Nanobody substitutions against a Spirosoma foliorum nuclease family protein

The target is a bifunctional nuclease family protein from Spirosoma foliorum, possibly just one domain of it. Its site spans the strand residues Asp46 to Ile49 and Glu65 to Asp69, along with Tyr89 and the helix that follows. All structures and outcomes here come from computation, and none from experiment.

Target sequence: MVMGYFEAQAIAIEMNALKATRPLTFDLLQTLLLAGNFSVKEIVIDAIINQLFYATVVLQTMDGELELDTIPSDAFVIALKNKAPMYIYRSVLKAYQDLELNKS

Starting nanobody: DVQLVESGGGVVQPGGSLRLSCVASGYDGSIRTAGWYRQAPGKEREKVAHINSYGSTYYADSAKGRFTISRDESKNTVYLQMNSLRPEDTAAYYCRARMEGLVRLYWGQGTLVTVSS

Folding the sequences together gives this model.
């Protein structure tokens, strides 16, 4: 799973002393956020559909707030790099818990 | 340009019910996400409820079990059913929404809810 590997590596670098010798995709994304004067207000895990989670990134800009659709792995990296709060809707968490109970 | 218009506010006794409506217009597309916020005098605005295009919902602890957010896509409208109202629910209520195909969040002008004997 190539996407999961990149997300995991980015998280490890952000949380530990391991540094890449060249920009990762998320470092470029962070640079774009800074260049555009966007701040990350929050991230919300706001849906589970067919056992897949979805997330929303809320950005503050000079023109108001924006919502961007994404997946939790990307949202988590963005939250860490920007020290933004991360939330999950209780209805989504309950739906996940119900799925896990039925799996046995 | 996108406009959100709230309605359904009013004065109600404690224990009563109100249904707020938020109608989106000025854009040829449906509501993707929507929420209700409220602001009591002297207090900061707080999120009360939210619904996304997948039907997932959020409720603040103060609203859980009493308030229900829903939407009617055919009318491009979002509702907040408020039951078991208390004096502390007295506030101006604001709709906030993002439209399909856009990223900007819009605010409505608000509708006043007063809960008193």
């Amino acid at each position: 799973m190539v996407m999961g590997y990149f997300e995991a590596q980015a998280i490890a670098i952000e949380m530990n002393a391991l540094k890449a010798t060249r920009p990762l995709t998320f470092d470029l994304l962070q640079t774009l956020l800074l260049a555009g004067n966007f701040s990350v207000k929050e991230i919300v895990i706001d849906a589970i559909i067919n056992q897949l989670f979805y997330a929303t990134v809320v950005l503050q800009t000079m023109d108001g707030e924006l919502e961007l659709d994404t997946i939790p792995s990307d949202a988590f990296v963005i939250a860490l790099k920007n020290k933004a709060p991360m939330y999950i809707y209780r209805s989504v968490l309950k739906a996940y818990q119900d799925l896990e109970l039925n799996k046995s | 340009d996108v406009q959100l218009v709230e309605s359904g506010g009013g004065v109600v006794q404690p224990g009563g019910s109100l249904r707020l409506s938020c109608v989106a217009s000025g854009y040829d597309g449906s509501i993707r996400t929507a929420g209700w916020y409220r602001q009591a005098p002297g207090k900061e605005r707080e999120k009360v409820a939210h619904i996304n295009s997948y039907g997932s919902t959020y409720y603040a602890d103060s609203a859980k079990g009493r308030f229900t957010i829903s939407r009617d896509e055919s009318k491009n409208t979002v509702y907040l059913q408020m039951n078991s109202l208390r004096p502390e629910d007295t506030a101006a209520y604001y709709c906030r929404a993002r439209m399909e195909g856009l990223v900007r969040l819009y605010w409505g002008q608000g509708t006043l809810v007063t809960v008193s004997s």

Residues are numbered sequentially along each chain, not by an antibody scheme. Each variant is built on and compared with the reference, the best design so far.

1. V103Y replaces a CDR3 valine that packs on target Leu66 and Leu68 and shares a backbone hydrogen bond with Glu67. Predicted affinity increases, and this variant becomes the reference. Tyrosine keeps the bond and the Leu68 contact, while binder Thr33 and Trp107 gain contacts with target Glu67 and Glu65. The benefit may come from these neighbouring adjustments.

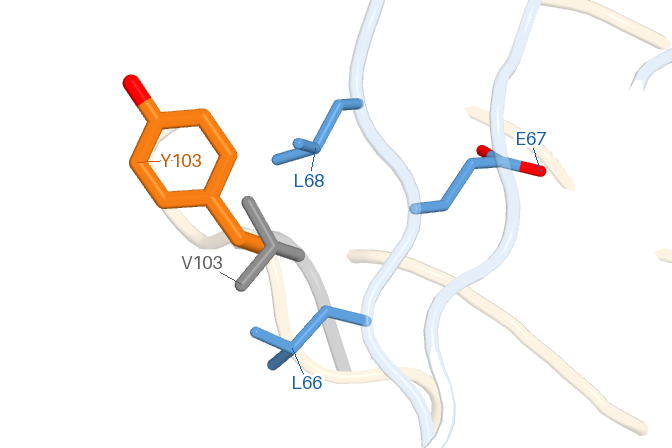
V103Y beside target Leu66, Glu67 and Leu68, with the old side chain gray, the new one orange and target residues blue. The close-ups each come from a single predicted structure, whose polar contacts are dashed; only those that persist from model to model count as bonds in the text.

2. H50L/Y103W changes a CDR2 histidine that grazes target Glu67 and Tyr89, and the tyrosine resting on Leu68. The variant is predicted to bind worse. Leu50 packs on Tyr89 and Trp103 keeps the tyrosine's contacts, but binder Arg96 loses its salt bridge to Glu65. Neither substitution can be blamed alone.

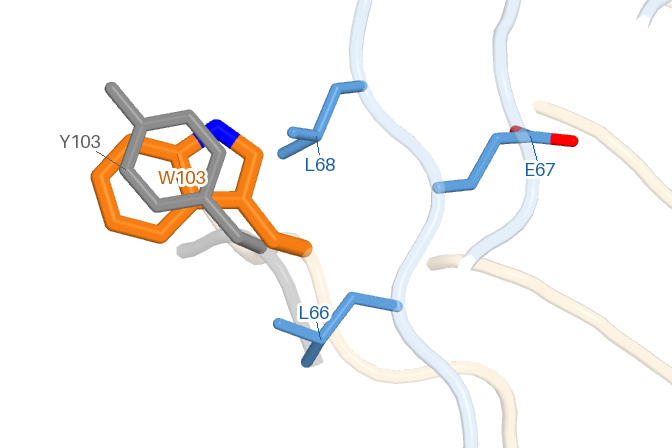
Y103W with target Leu66, Glu67 and Leu68.

3. L105F alters a CDR3 leucine that packs on target Glu65 and Glu67 and pairs its backbone with Glu65. Predicted binding is much weaker, and no reliable binding arrangement emerges. The rigid ring may be a poor fit so close to the target strand.

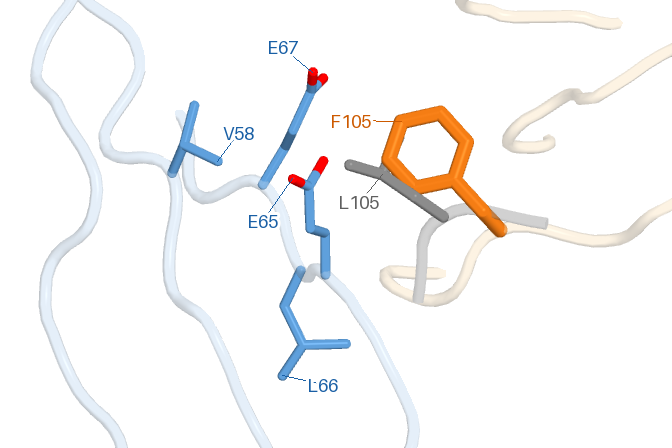
L105F with target Val58 and Glu65 to Glu67.

4. R98Y removes a CDR3 arginine that forms salt bridges with target Glu67 and Asp69. Predicted affinity decreases sharply, and the nanobody cannot be placed with confidence. A neutral tyrosine probably leaves these two carboxylates short of a countercharge.

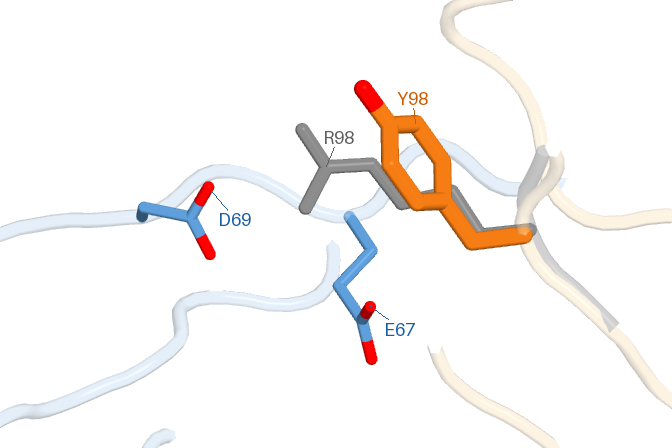
R98Y, laid onto the earlier design's pose, with target Glu67 and Asp69.

5. T33N exchanges a CDR1 threonine that packs against and hydrogen-bonds to target Glu67. The variant is expected to be a weaker binder, and its pose is uncertain. Asparagine can also donate hydrogen bonds, so threonine's short, branched shape may be what matters.

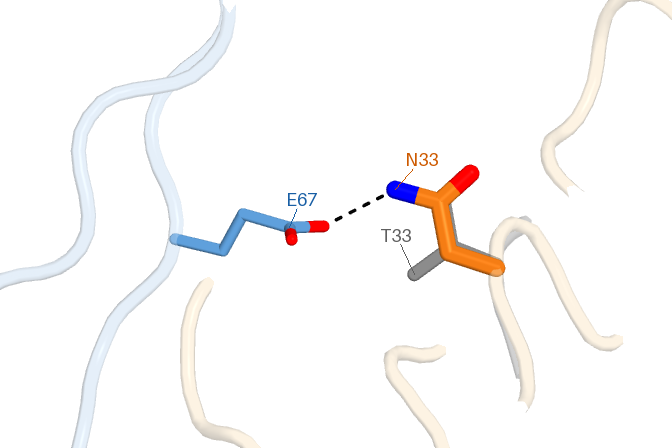
T33N next to target Glu67.

6. S56W replaces a CDR2 serine in only faint contact with target Asp46 and Ala47. Predicted binding is stronger, making this the new reference. Tryptophan packs on Asp46, Ala47, Ile48, Ser91, Val92 and Ala95, and binder Leu105 gains contact with Val58. The indole likely covers a largely nonpolar patch between strand and helix that serine leaves open.

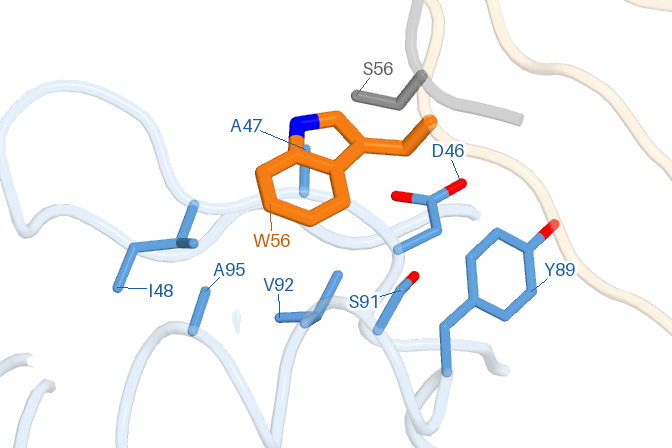
S56W amid target Asp46 to Ile48, Tyr89, Ser91, Val92 and Ala95.

7. Y54R changes a CDR2 tyrosine lying against Ala47, Ile49 and the target's own Tyr54. Predicted affinity decreases. Arginine retains the latter two contacts but not Ala47, and binder Leu105 loses Val58. This hydrophobic surface seems to suit a ring better than a flexible, charged chain.

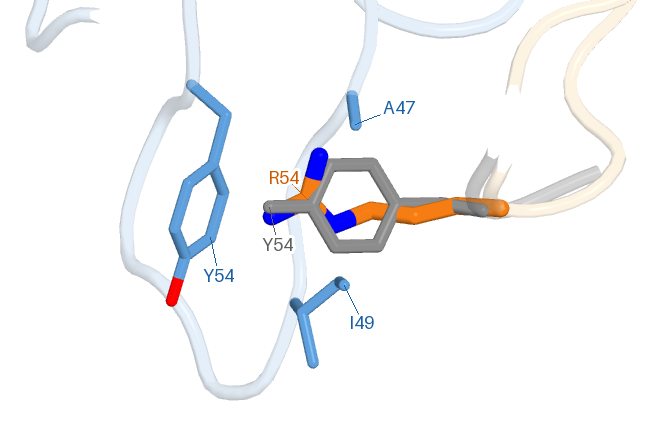
Y54R with target Ala47, Ile49 and Tyr54.

8. Y103A trims the tyrosine that packs on target Leu68 and bonds to the Glu67 backbone. This variant is predicted to bind worse. Alanine preserves the bond and touches Leu66, but the Leu68 contact goes, as does binder Leu105's contact with Val58. A methyl group is presumably too short to reach Leu68.

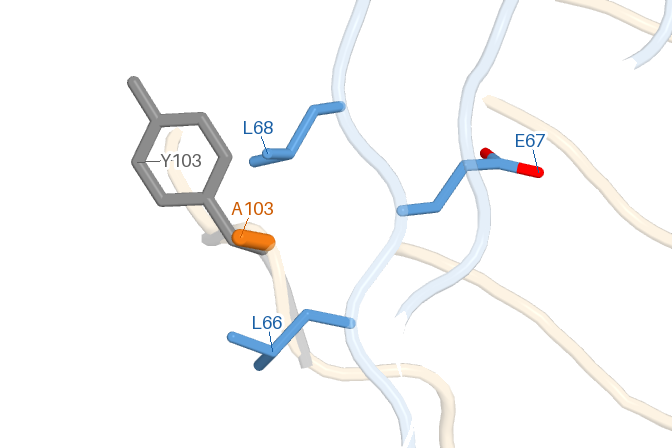
Y103A with target Leu66, Glu67 and Leu68.

9. N52Q lengthens a CDR2 asparagine that hydrogen-bonds to the backbone of target Asp46. Predicted binding is weaker. Glutamine only packs on Asp46, and binder Tyr54 loses contact with Ala47. The extra methylene probably carries the amide out of bonding position.

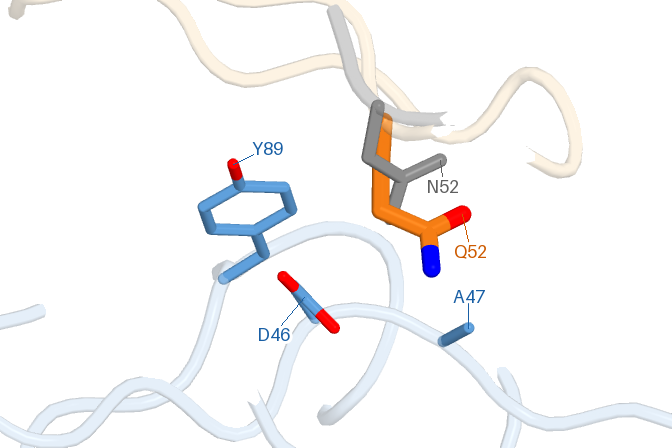
N52Q with target Asp46, Ala47 and Tyr89.

10. R32T removes the CDR1 arginine that forms a salt bridge with target Asp69. The variant is expected to be a far weaker binder, with no dependable pose. Short, uncharged threonine cannot replace an ion pair that likely helps anchor the nanobody.

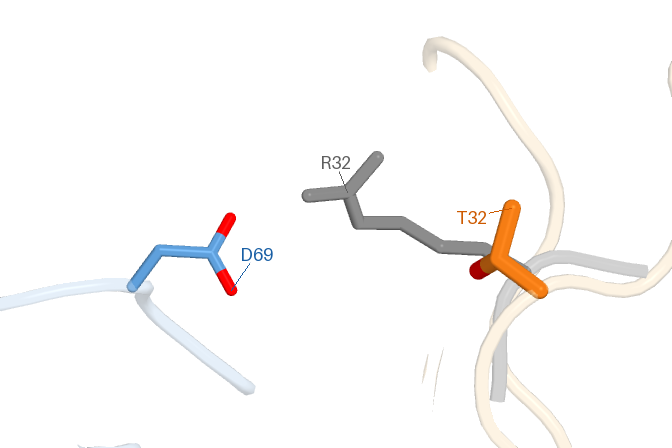
R32T, laid onto the earlier design's pose, near target Asp69.

11. Y58D replaces a CDR2 tyrosine that packs on target Met1, Val2 and Tyr89. Predicted affinity increases, and the substitution is carried forward. Aspartate still touches Tyr89 and adds a hydrogen bond to the Arg90 backbone. That bond, and a negative charge near the arginine, may outweigh the losses, which include binder His50's hydrogen bond to Tyr89 and Arg96's salt bridge to Glu65.

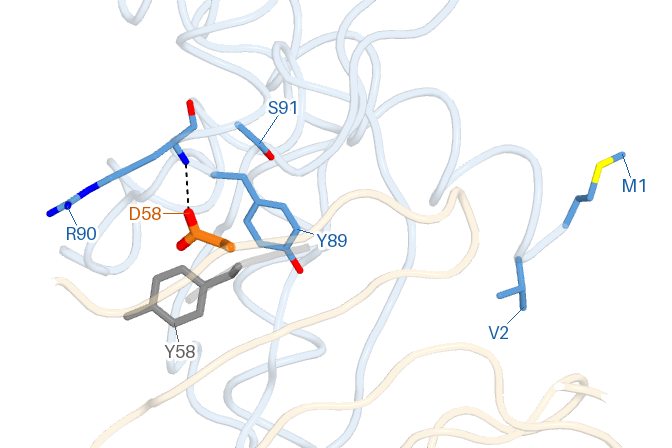
Y58D with target Met1, Val2 and Tyr89 to Ser91.

12. W56N swaps out the tryptophan now covering target Ala47, Ile48, Tyr89, Ser91, Val92 and Ala95. The result is predicted to bind worse. Asparagine hydrogen-bonds to the Asp46 backbone but packs only on Tyr89, apparently too little to repay the lost coverage.

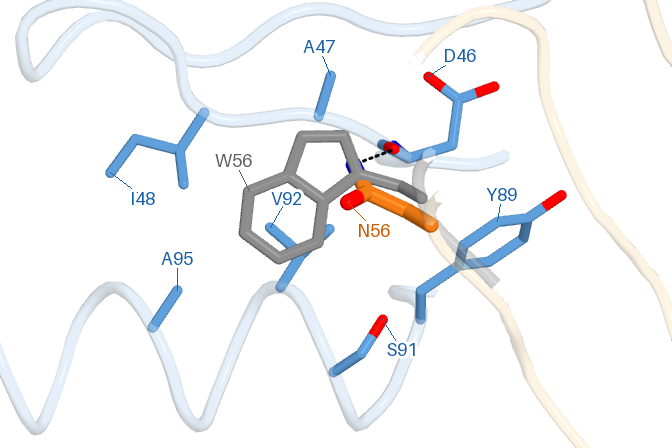
W56N amid target Asp46 to Ile48, Tyr89, Val92 and Ala95.

13. L105Q puts an amide in place of the leucine lying across target Glu65 and Glu67. Predicted affinity falls steeply. Glutamine keeps leucine's contacts and adds a hydrogen bond to Glu67, and binder His50 and Arg96 regain their bonds, while Thr33 loses packing on Glu67 and Asp58 its bond to Arg90. These trades do not explain so large a drop, though burying a polar group may be costly.

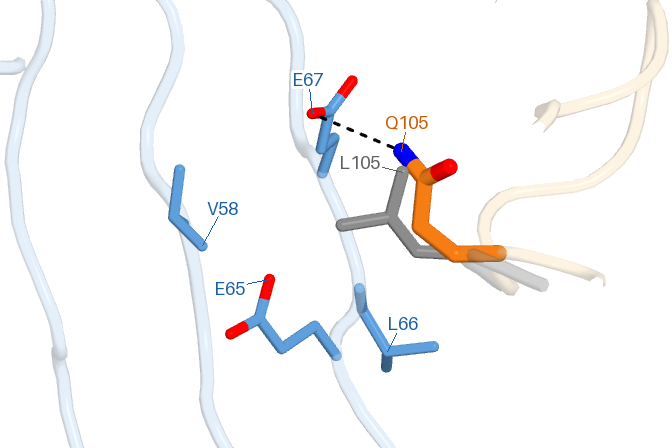
L105Q with target Val58 and Glu65 to Glu67.

14. D58G removes the side chain that packs on target Tyr89 and bonds to the Arg90 backbone. Predicted binding is weaker. Glycine hardly reaches Tyr89, although binder Leu105 regains Val58. Aspartate therefore seems to contribute its own interactions, beyond simply being smaller than tyrosine.

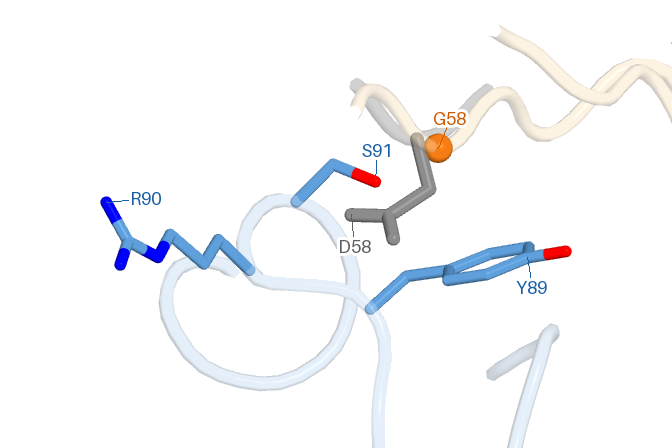
D58G with target Tyr89, Arg90 and Ser91.

15. W56L/R104P changes the tryptophan between the target's strand and helix, plus a CDR3 arginine that packs on Asp63 and Leu66 and bonds to the Asp63 backbone. The variant is expected to be a weaker binder. Leucine reaches only Ala47 and Tyr89, and proline only Leu66. Either loss could be responsible, despite small gains at binder Arg96 and Leu105.

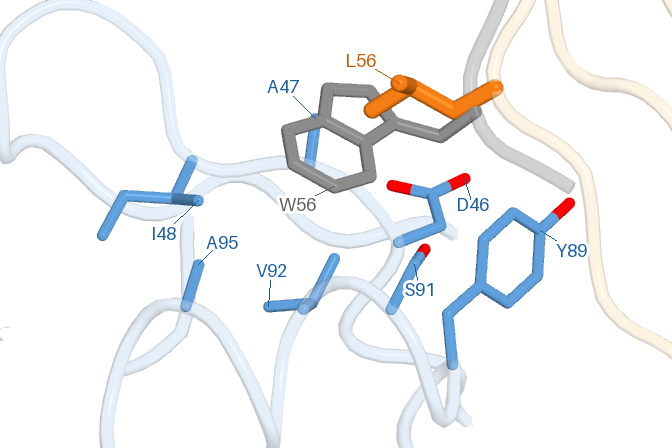
W56L amid target Ala47, Ile48, Tyr89, Val92 and Ala95.

16. Y54W enlarges the ring resting on target Ala47 and Ile49. Predicted affinity is essentially unchanged, so the reference stays. Tryptophan keeps both contacts and adds target Tyr54, suggesting that either aromatic covers this surface adequately.

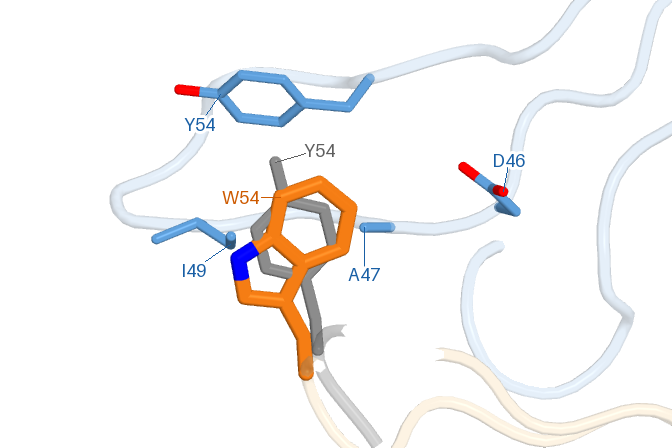
Y54W with target Asp46, Ala47, Ile49 and Tyr54.

17. R32K/W56S alters the arginine paired with target Asp69 and returns the broadly packed tryptophan to serine. Predicted affinity decreases. Lysine maintains the salt bridge, whereas serine touches only Tyr89. Lost packing is the likelier cause, given variant 6, but lysine is not tested alone.

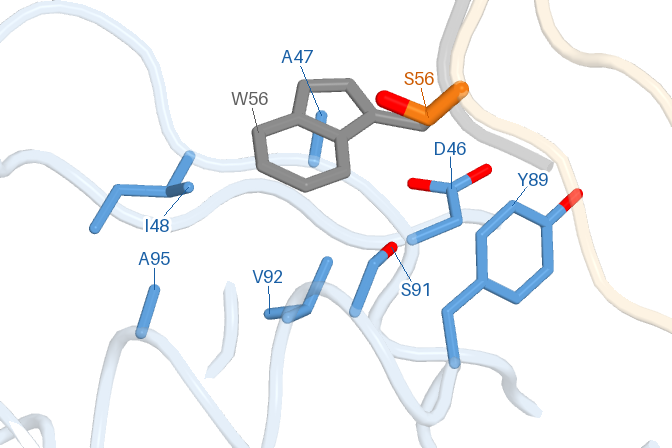
W56S amid target Ala47, Ile48, Tyr89, Val92 and Ala95.

18. T57W/Y103V replaces a CDR2 threonine whose backbone hydrogen-bonds to target Ser91, and returns the tyrosine on Leu68 to valine. The pair is predicted to bind better and becomes the reference. Trp57 packs on Ser91 and adds a bond between their backbones, while Val103 keeps tyrosine's contacts. Binder Trp56 gains a hydrogen bond to the Ile48 backbone and Asp58 a salt bridge to Arg90, though Tyr54 loses Ala47. A snugger CDR2 is a plausible reason, but neither substitution is isolated here.

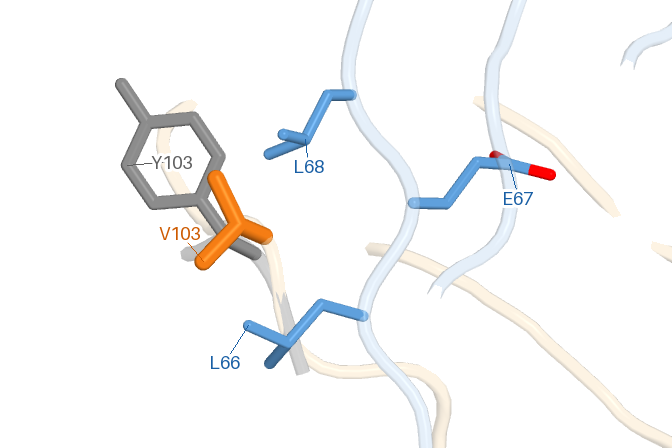
Y103V with target Leu66, Glu67 and Leu68.

Variant 18 is the best design overall. It differs from the start by S56W/T57W/Y58D, has a confidently modelled interface, and is expected to be a much stronger binder.

Final nanobody: DVQLVESGGGVVQPGGSLRLSCVASGYDGSIRTAGWYRQAPGKEREKVAHINSYGWWDYADSAKGRFTISRDESKNTVYLQMNSLRPEDTAAYYCRARMEGLVRLYWGQGTLVTVSS

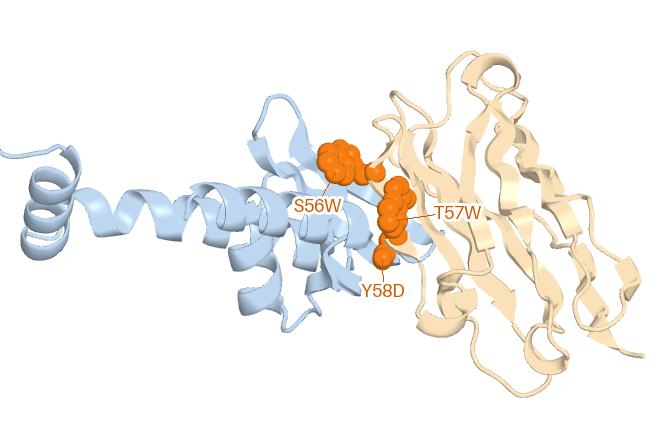
The final complex, with the target pale blue, the binder pale orange and side chains that differ from the start as orange spheres.

Along the target's acidic strand, the predictions favor positive charges at binder positions 32 and 98, facing Asp69 and Glu67, with threonine at 33. They also favor a CDR3 that pairs its backbone with this strand, using leucine at 105 and a side chain at 103 that reaches target Leu68, such as tyrosine or valine.

In CDR2, they favor tryptophan at 56 across the patch from target Ala47 to Ala95, an aromatic at 54 against Ile49, asparagine at 52 for the Asp46 backbone, and aspartate at 58 beside Arg90. Tryptophan at 57 looks useful, though it is seen only alongside another substitution.

The largest predicted penalties come from removing the charge at 32 or 98, or putting phenylalanine or glutamine at 105. Smaller side chains at 56, glycine at 58, alanine at 103, arginine at 54, glutamine at 52 and asparagine at 33 are also disfavored.